A leucine midway along a largely hydrophobic helix stood out in this site, which lay at the N-terminal end of a bacterial stress responsive protein. Beyond the helix ran a loop rich in proline and lysine.

Target sequence: MKYILTIAVLSLLTIAAYAHTPTGEPPVKKMKSSSVQHIVLFKFKPETTAEKVKEIVAAFEALPSKISQIKGFKWGTNNSPENLNKGLTHAFILTFDNEKDRDAYLPHPAHKAFGGIVGPWLAEVTVVDFTDQAK

Starting design, a 93-residue minibinder of three helices: SPSPYELNRMFGESVEEFKNAFLRWYNSGTERGFREFLRAAEKTLRIAQAYLSKLQRLAEPDDEEAQFQMRMLALFIRIAEAMIRFMKEALAA

Predicted structure:
């Protein structure tokens, strides 16, 4: 028994030396990220109050805690000086690991509930999705 | 979920713990030592499986270094599974 297990352990230790990067830097630095960015731009109806907008933003900010597929979330208001935003004032960027996770987000009950919250107040919405191309 | 950096560190640490648990059992010959050795082997196997799974999701096919690491992890897993089965059978006898 000891001889058989000694051979197995020596084999595993040898293989581990090839499977582990001793510098603590795995080759994942050379791996291409295939993250999906989901960009959502809102224009609110003229009657939409600042208080309602704040409520809508808070509801969107709550989605990452309810939907595990959302790996990143950031937003802001347009500050571009070129005036090319076409009245779209609020921008949201959601990050997913892949297209499958983005596709699972769309029918998710929490996303649908958010759609019911924001929908009555939207004048326009623009959505752009892309997969990260190059590092 | 753990990053590739964290999984690499966890794997290296678990292999060291596995080696030390084997040596303690080899020197003592006790059933307690054998069970500790088995637990360390199972922990290292789980970490190796998680690390391979992470690399499979992230590695591009033309990243030769990552592909080699994945093959080594796959081989490690197969041998570790066989060794763990042998150890569990020995405990059952």
């Amino acid at each position: 028994m000891k001889y058989i297990l000694t051979i197995a352990v020596l084999s595993l230790l040898t293989i581990a030396a090839y499977a582990h990067t001793p510098t603590g830097e795995p080759p994942v630095k050379k791996m291409k990220s295939s993250s999906v960015q989901h960009i959502v731009l809102f224009k609110f109806k003229p009657e939409t109050t600042a208080e309602k907008v704040k409520e809508i933003v808070a509801a969107f900010e709550a989605l990452p805690s309810k939907i595990s597929q959302i790996k990143g979330f950031k937003w802001g208001t347009n500050n571009s000086p070129e005036n090319l935003n076409k009245g779209l004032t609020h921008a949201f960027i959601l990050t997913f690991d892949n297209e499958k996770d983005r596709d699972a987000y769309l029918p998710h009950p929490a996303h649908k509930a958010f759609g019911g919250i924001v929908g009555p107040w939207l004048a326009e919405v623009t959505v752009v999705d892309f997969t990260d191309q190059a590092k | 979920s753990p990053s590739p950096y964290e999984l690499n560190r966890m794997f290296g640490e678990s292999v060291e713990e596995f080696k030390n648990a084997f040596l303690r059992w080899y020197n003592s010959g006790t059933e307690r030592g054998f069970r500790e050795f088995l637990r360390a082997a199972e922990k290292t196997l789980r970490i190796a499986q998680a690390y391979l799974s992470k690399l499979q999701r992230l590695a591009e096919p033309d990243d030769e270094e990552a592909q080699f690491q994945m093959r080594m992890l796959a081989l490690f897993i197969r041998i570790a599974e066989a060794m763990i089965r042998f150890m569990k059978e020995a405990l059952a006898a």

That leucine, target Leu12, was surrounded by the binder's Phe18, Phe76, Ile79, Ala80 and Met83. Every structure and outcome described here was computed, and none was confirmed by experiment. Each variant was made from the running best and compared with it, and its changes were kept only if the prediction improved.

## Variant 1: positions 34 and 60

Under F34V/E60D, interaction with the target was predicted to be favoured. In helix 2, Phe34 had rested against target Met1 and Leu5, whereas valine only grazed Met1. In the following loop, Glu60 had lain against target Lys32; the shorter aspartate met target Lys30 instead and formed a hydrogen bond between the backbones, while binder Ala59 reached target Val28. Better loop pairing may have outweighed the lost packing, although neither change was tested alone. This became the running best.

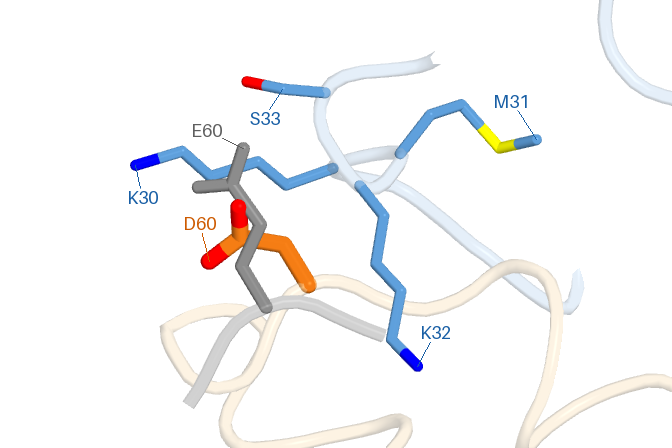
E60D beside target Lys30 to Ser33, with the old side chain in gray, the new one in orange and target residues in blue. Only one of the repeated predictions is pictured each time, with dashes for its possible hydrogen bonds; some don't hold up in repeat predictions, and the text doesn't count them.

## Variant 2: positions 22 and 54

As a result of F22V/K54Y, much predicted affinity was lost. Phe22 in helix 1 had spanned target Leu5, Thr6 and Val9, of which valine reached only Val9. Position 54 in helix 2 made no stable contact before or after, so the missing aromatic ring was the likelier cause.

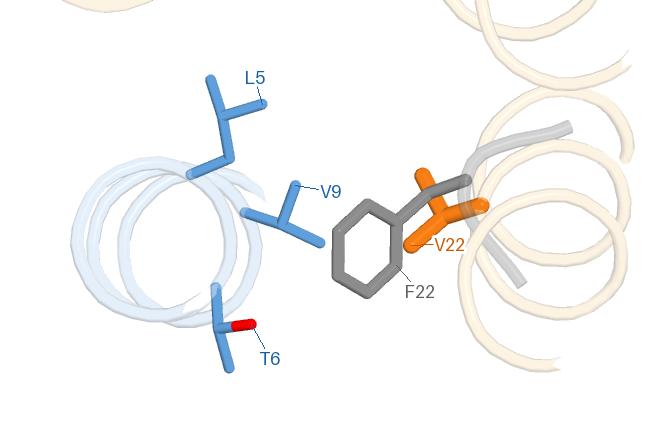
F22V with target Leu5, Thr6 and Val9.

## Variant 3: positions 22 and 37

The computed reading on F22W/F37V was a large loss in affinity. Tryptophan kept target Thr6 and Val9 but missed Leu5, and valine at 37, in helix 2, gave up target Val9. A larger ring apparently could not make up for a smaller neighbour, or itself fitted poorly.

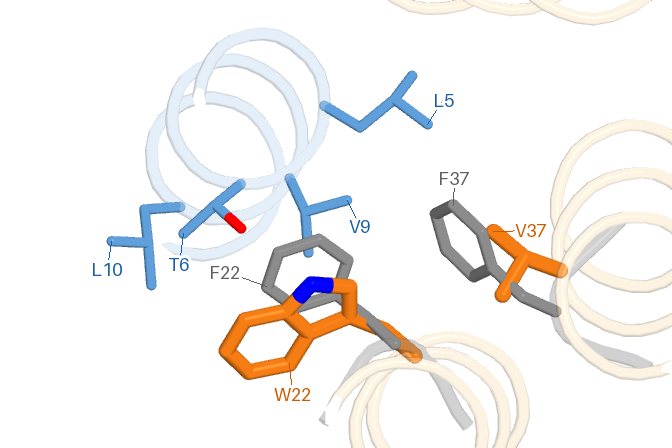
F22W/F37V with target Leu5, Thr6, Val9 and Leu10.

## Variant 4: positions 57, 76 and 86

Under R57K/F76R/F86Y, the modelled interaction was strongly disfavoured. The binder could not be placed reliably, leaving its new contacts unknown. Previously, Arg57 had only brushed target Lys32, while in helix 3 Phe76 had covered target Leu12, Ile15 and Ala16, and Phe86 target Ile4 and Leu5. Arginine at 76, bringing a charge to a nonpolar surface, was a plausible cause.

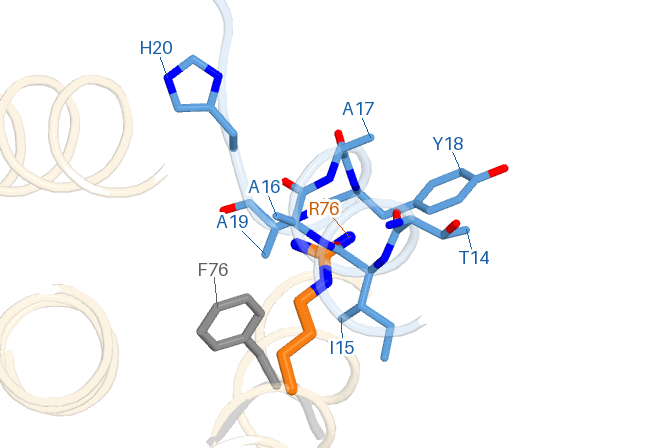
F76R, laid onto the earlier design's pose, with target Thr14 to His20.

## Variant 5: positions 54 and 80

With K54Y/A80M, predicted affinity was lost. Position 54 again found no lasting partner. Methionine at 80, in helix 3, touched target Leu12 as alanine had, while binder Phe18 lost target Leu13. The added bulk may have disturbed nearby packing, but the contacts gave no firm explanation.

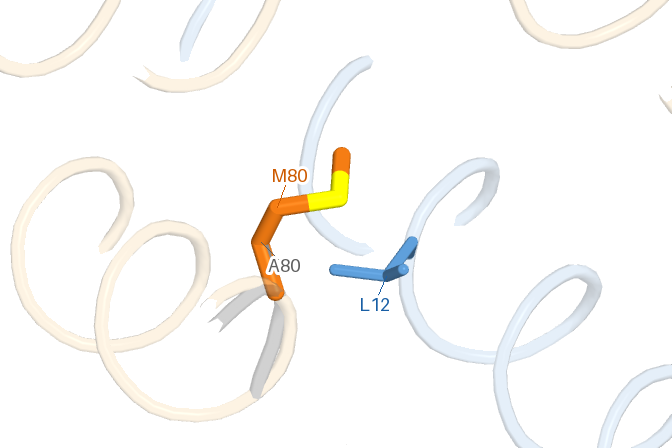
A80M with target Leu12, the old binder laid onto the new pose.

## Variant 6: positions 60 and 69

For D60E/Q69E, the prediction was a large loss in affinity. Restoring Glu60 removed the backbone hydrogen bond to target Lys30. Gln69 in helix 3 had hydrogen-bonded to the backbone of target Ala19, but glutamate only skimmed target Tyr18 and Ala19. A carboxylate cannot donate a hydrogen bond as an amide can, so both changes may have cost a polar anchor.

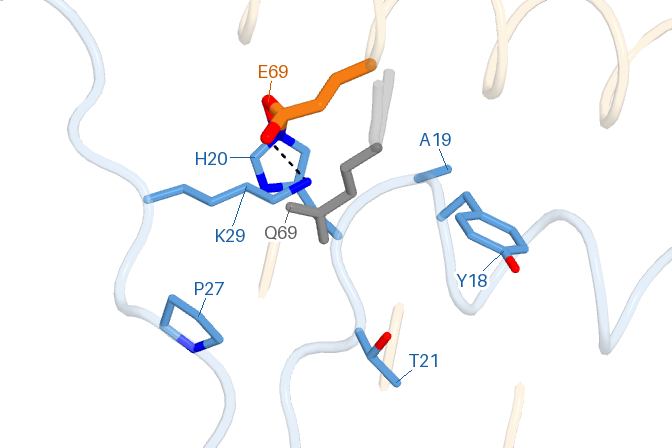
Q69E with target Tyr18 to Thr21, Pro27 and Lys29.

## Variant 7: positions 15, 59 and 69

Under V15T/A59M/Q69E, interaction was predicted to be strongly disfavoured. Polar threonine in helix 1 loosened Val15's contact with target Ala16, and methionine lost Ala59's contact with target Val28. Glu69 lay against target Pro27 and again lacked the bond to target Ala19. Any of these losses could have contributed.

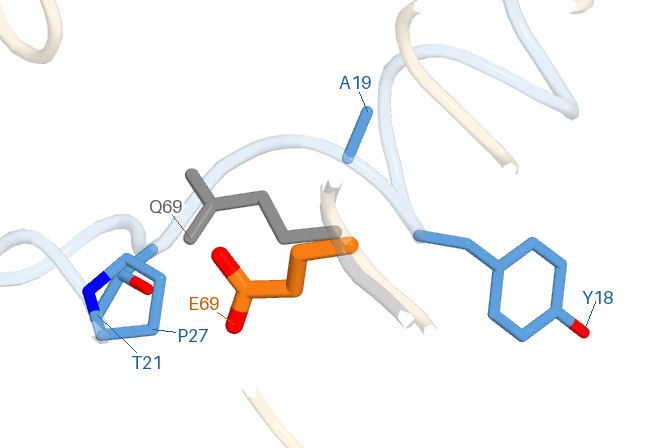
Q69E with target Tyr18, Ala19, Thr21 and Pro27, the old binder laid onto the new pose.

## Variant 8: positions 69, 72 and 79

As a result of Q69R/M72Y/I79L, all in helix 3, predicted affinity was gained. Arginine exchanged the bond to target Ala19 for bonds to the backbone of target Tyr18 and His20. Its length and hydrogen-bond donors probably suited the carbonyls exposed where the target helix ended. Tyr72 covered target Ile15, Tyr18 and Ala19, as methionine had, and Leu79 reached target Ser11 as well as Leu12. Binder Tyr51 also gained a hydrogen bond to target Thr21. No single change could be credited, and all three entered the running best.

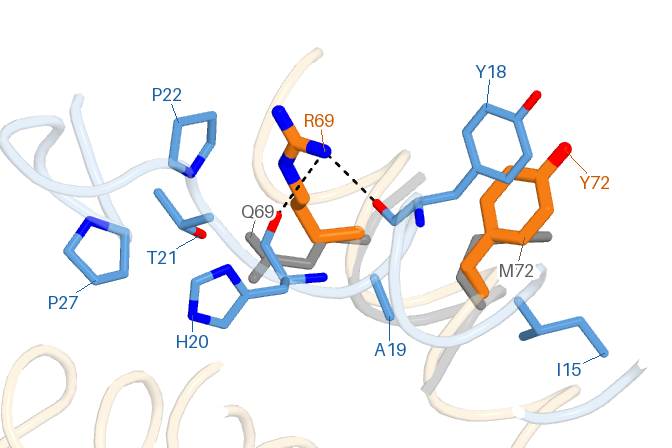
Q69R/M72Y with target Ile15, Tyr18 to Pro22, and Pro27.

## Variant 9: positions 58 and 76

The computed reading on L58M/F76M was a steep fall in affinity. In helix 2, Met58 preserved leucine's contact with target Met31 and its backbone bond to target Lys32. Met76 kept target Ile15 and Ala16 but lost Leu12, suggesting that a flexible hydrophobic chain could not replace the broad ring.

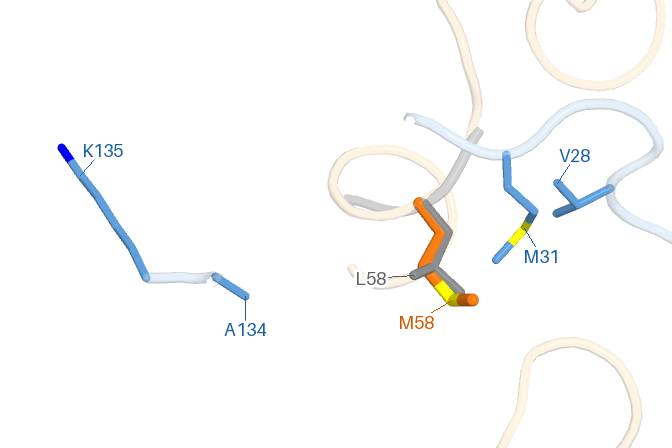
L58M with target Val28, Met31, Ala134 and Lys135.

## Variant 10: positions 66, 75 and 86

Under A66L/L75I/F86V, the modelled interaction was heavily disfavoured. Leu66 gained contact with target Val28, but further along helix 3, Ile75 nearly lost target Ile15. Of target Met1, Ile4 and Leu5, Val86 retained only Met1. Thinner packing on the target helix seemed to outweigh the new loop contact.

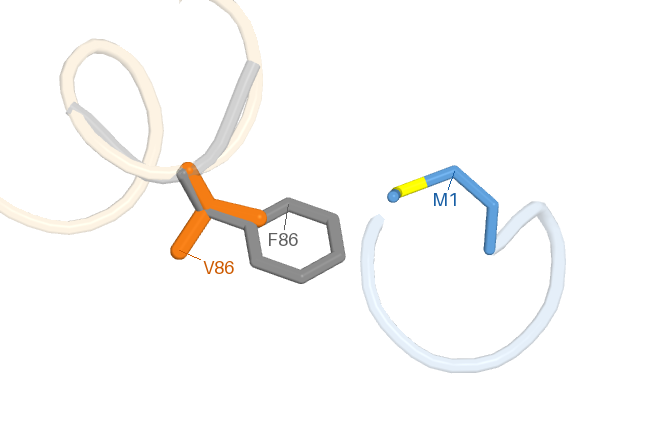
F86V with target Met1, the old binder laid onto the new pose.

## Variant 11: positions 37 and 55

With F37L/L55E, both in helix 2, much predicted affinity was lost. Leucine scarcely reached target Val9, where Phe37 had sat, and glutamate lost Leu55's light contact with target Pro27 and Val28. Both a smaller side chain and a charge near nonpolar residues may have been costly.

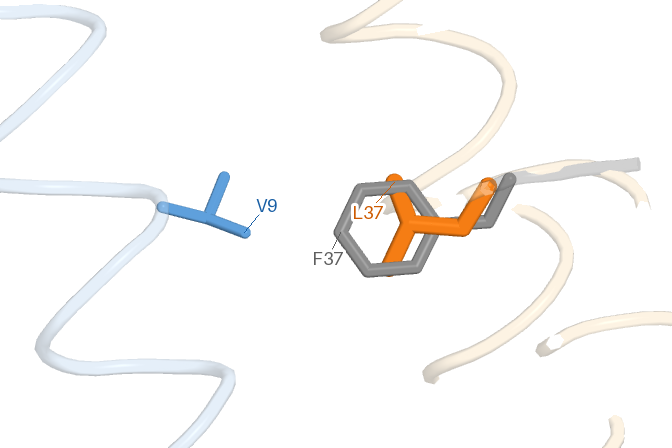
F37L with target Val9, the old binder laid onto the new pose.

## Variant 12: positions 11, 76 and 86

For F11Y/F76S/F86R, a large loss in affinity was predicted. Tyr11 in helix 1 kept phenylalanine's contacts with target Ala16, Ala19 and His20. Ser76, however, only brushed target Leu12 and Ile15, and Arg86 hardly met target Ile4. The polar replacements in helix 3 were therefore the likelier cause.

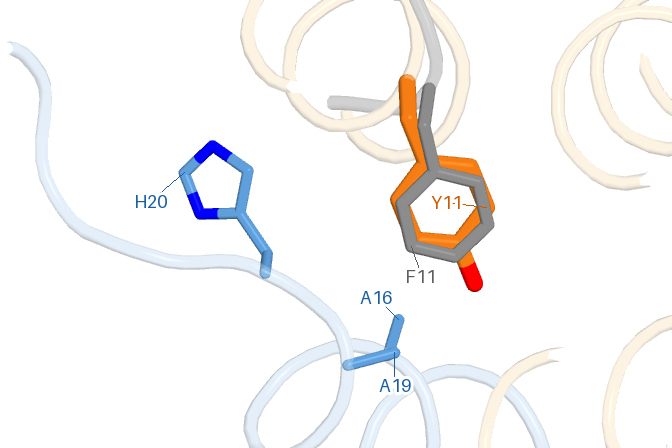
F11Y with target Ala16, Ala19 and His20.

## Variant 13: positions 12 and 60

Under G12E/D60P, interaction was predicted to be strongly disfavoured. Glu12 in helix 1 met target His20 more fully than glycine had and hydrogen-bonded to target Thr23. Pro60 touched target Lys30 and Met31 but lost the backbone bond to Lys30. Proline lacks an amide hydrogen and restricts the backbone, which may have upset the loop pairing.

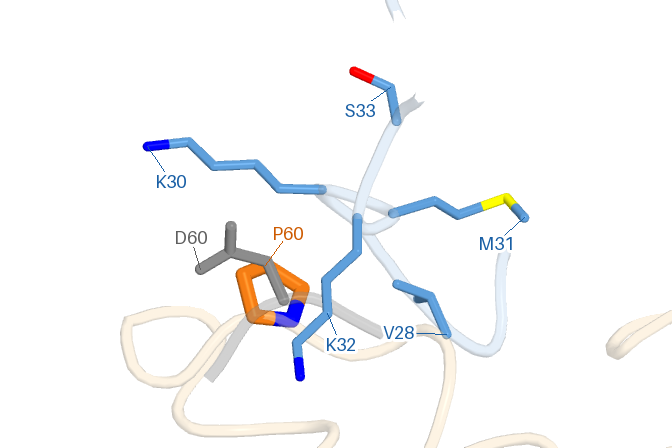
D60P with target Val28 and Lys30 to Ser33.

## Variant 14: positions 72 and 79

As a result of Y72I/L79Y, computed affinity was lost. Ile72 kept tyrosine's partners, while Tyr79 left target Ser11 and Leu12 for Ile15. The ring may have been too large for leucine's place, although the smaller side chain at 72 could also have mattered.

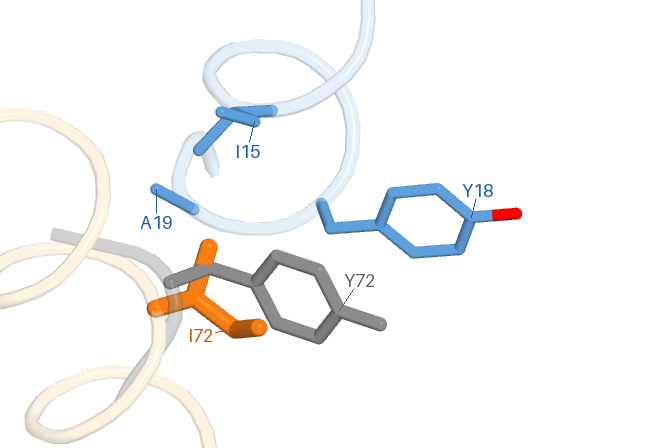
Y72I with target Ile15, Tyr18 and Ala19.

## Variant 15: positions 15 and 79

The prediction for V15F/L79I was a loss in affinity. Phe15 extended beyond target Ala16 to Leu12 and Leu13, but binder Phe18 lost target Val9 and Leu13, and Ile79 lost target Ser11. The new ring may have gained its contacts at a neighbour's expense.

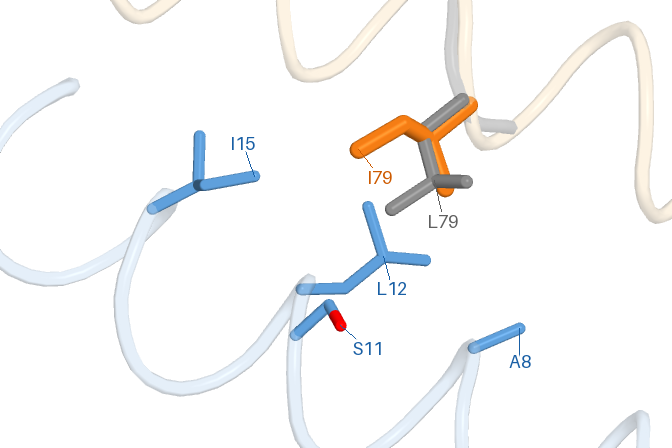
L79I with target Ala8, Ser11, Leu12 and Ile15.

## Variant 16: positions 8, 65 and 86

Under N8E/E65F/F86L, the modelled interaction was disfavoured. Glu8 in helix 1 kept the bond to the backbone of target Thr21 but traded target His20 for Pro27. Phe65 in helix 3 removed a likely repulsion from target Glu25, but also a salt bridge to target Lys29. Leu86 lost target Ile4 and Leu5, again suggesting that the ring supplied useful reach.

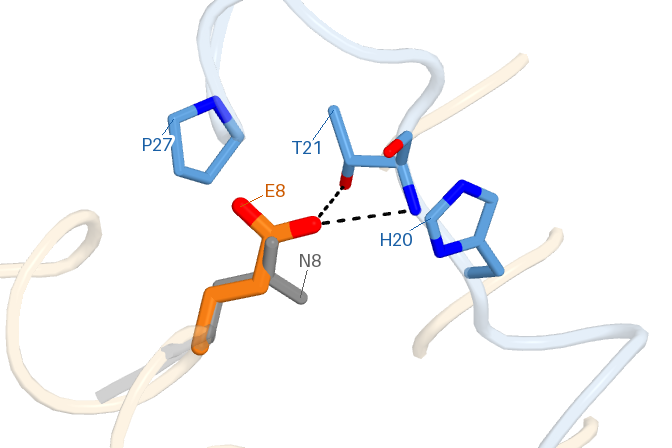
N8E with target His20, Thr21 and Pro27.

## Variant 17: positions 8, 51 and 79

With N8Q/Y51Q/L79I, predicted affinity fell sharply. Gln8 bonded to target His20 in place of Thr21, Gln51 in helix 2 lost tyrosine's bond to that same threonine, and Ile79 again lost target Ser11. Polar groups probably needed the proper reach to hold the start of the target loop.

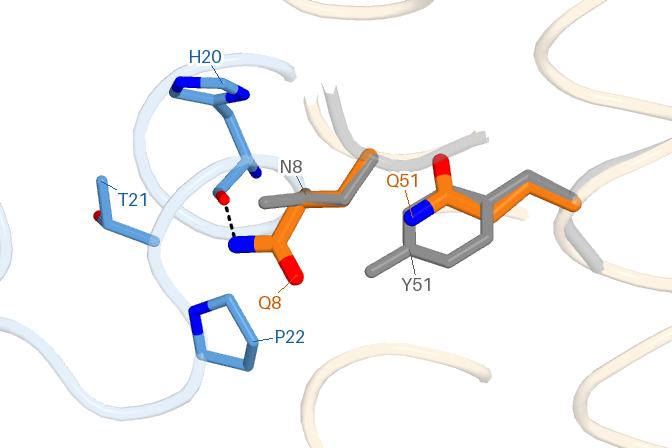
N8Q/Y51Q with target His20, Thr21 and Pro22, the old binder laid onto the new pose.

## The resulting design

The best design overall was variant 8, which carried F34V/E60D/Q69R/M72Y/I79L. Its interface was modelled with confidence and was predicted to be far better than that of the starting design.

Final sequence: SPSPYELNRMFGESVEEFKNAFLRWYNSGTERGVREFLRAAEKTLRIAQAYLSKLQRLADPDDEEAQFRMRYLALFIRLAEAMIRFMKEALAA

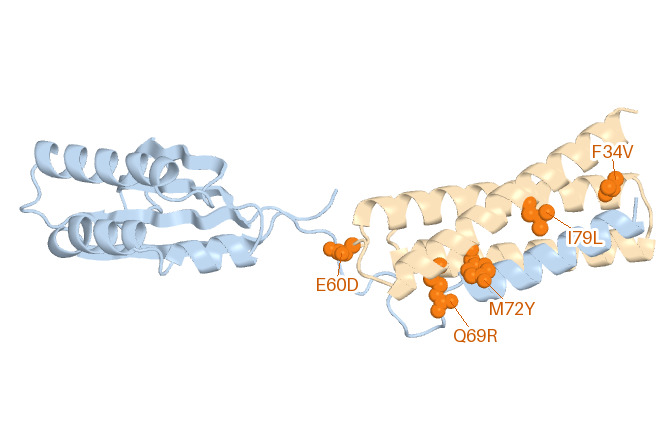
The whole final complex, with the target in pale blue, the binder in pale orange and side chains that differ from the start as orange spheres.

The predictions favoured a closely fitted hydrophobic surface along the target helix: binder Phe22 and Phe37 at target Val9, Phe76 across target Leu12, Ile15 and Ala16, and Phe86 at target Ile4 and Leu5, with Tyr72 and Leu79 alongside on helix 3. Where the target helix gave way to loop, they favoured well-placed hydrogen bonds: binder Arg69 to the backbone of target Tyr18 and His20, Asn8 and Tyr51 to target Thr21, and Asp60 pairing its backbone with target Lys30.

Because changes came in groups, these preferences remained inferences. The predictions argued against shrinking the phenylalanines at 22, 37, 76 and 86, placing polar side chains at 76 or 86, adding bulk at 15, 79 or 80, and using glutamate at 69 or proline at 60.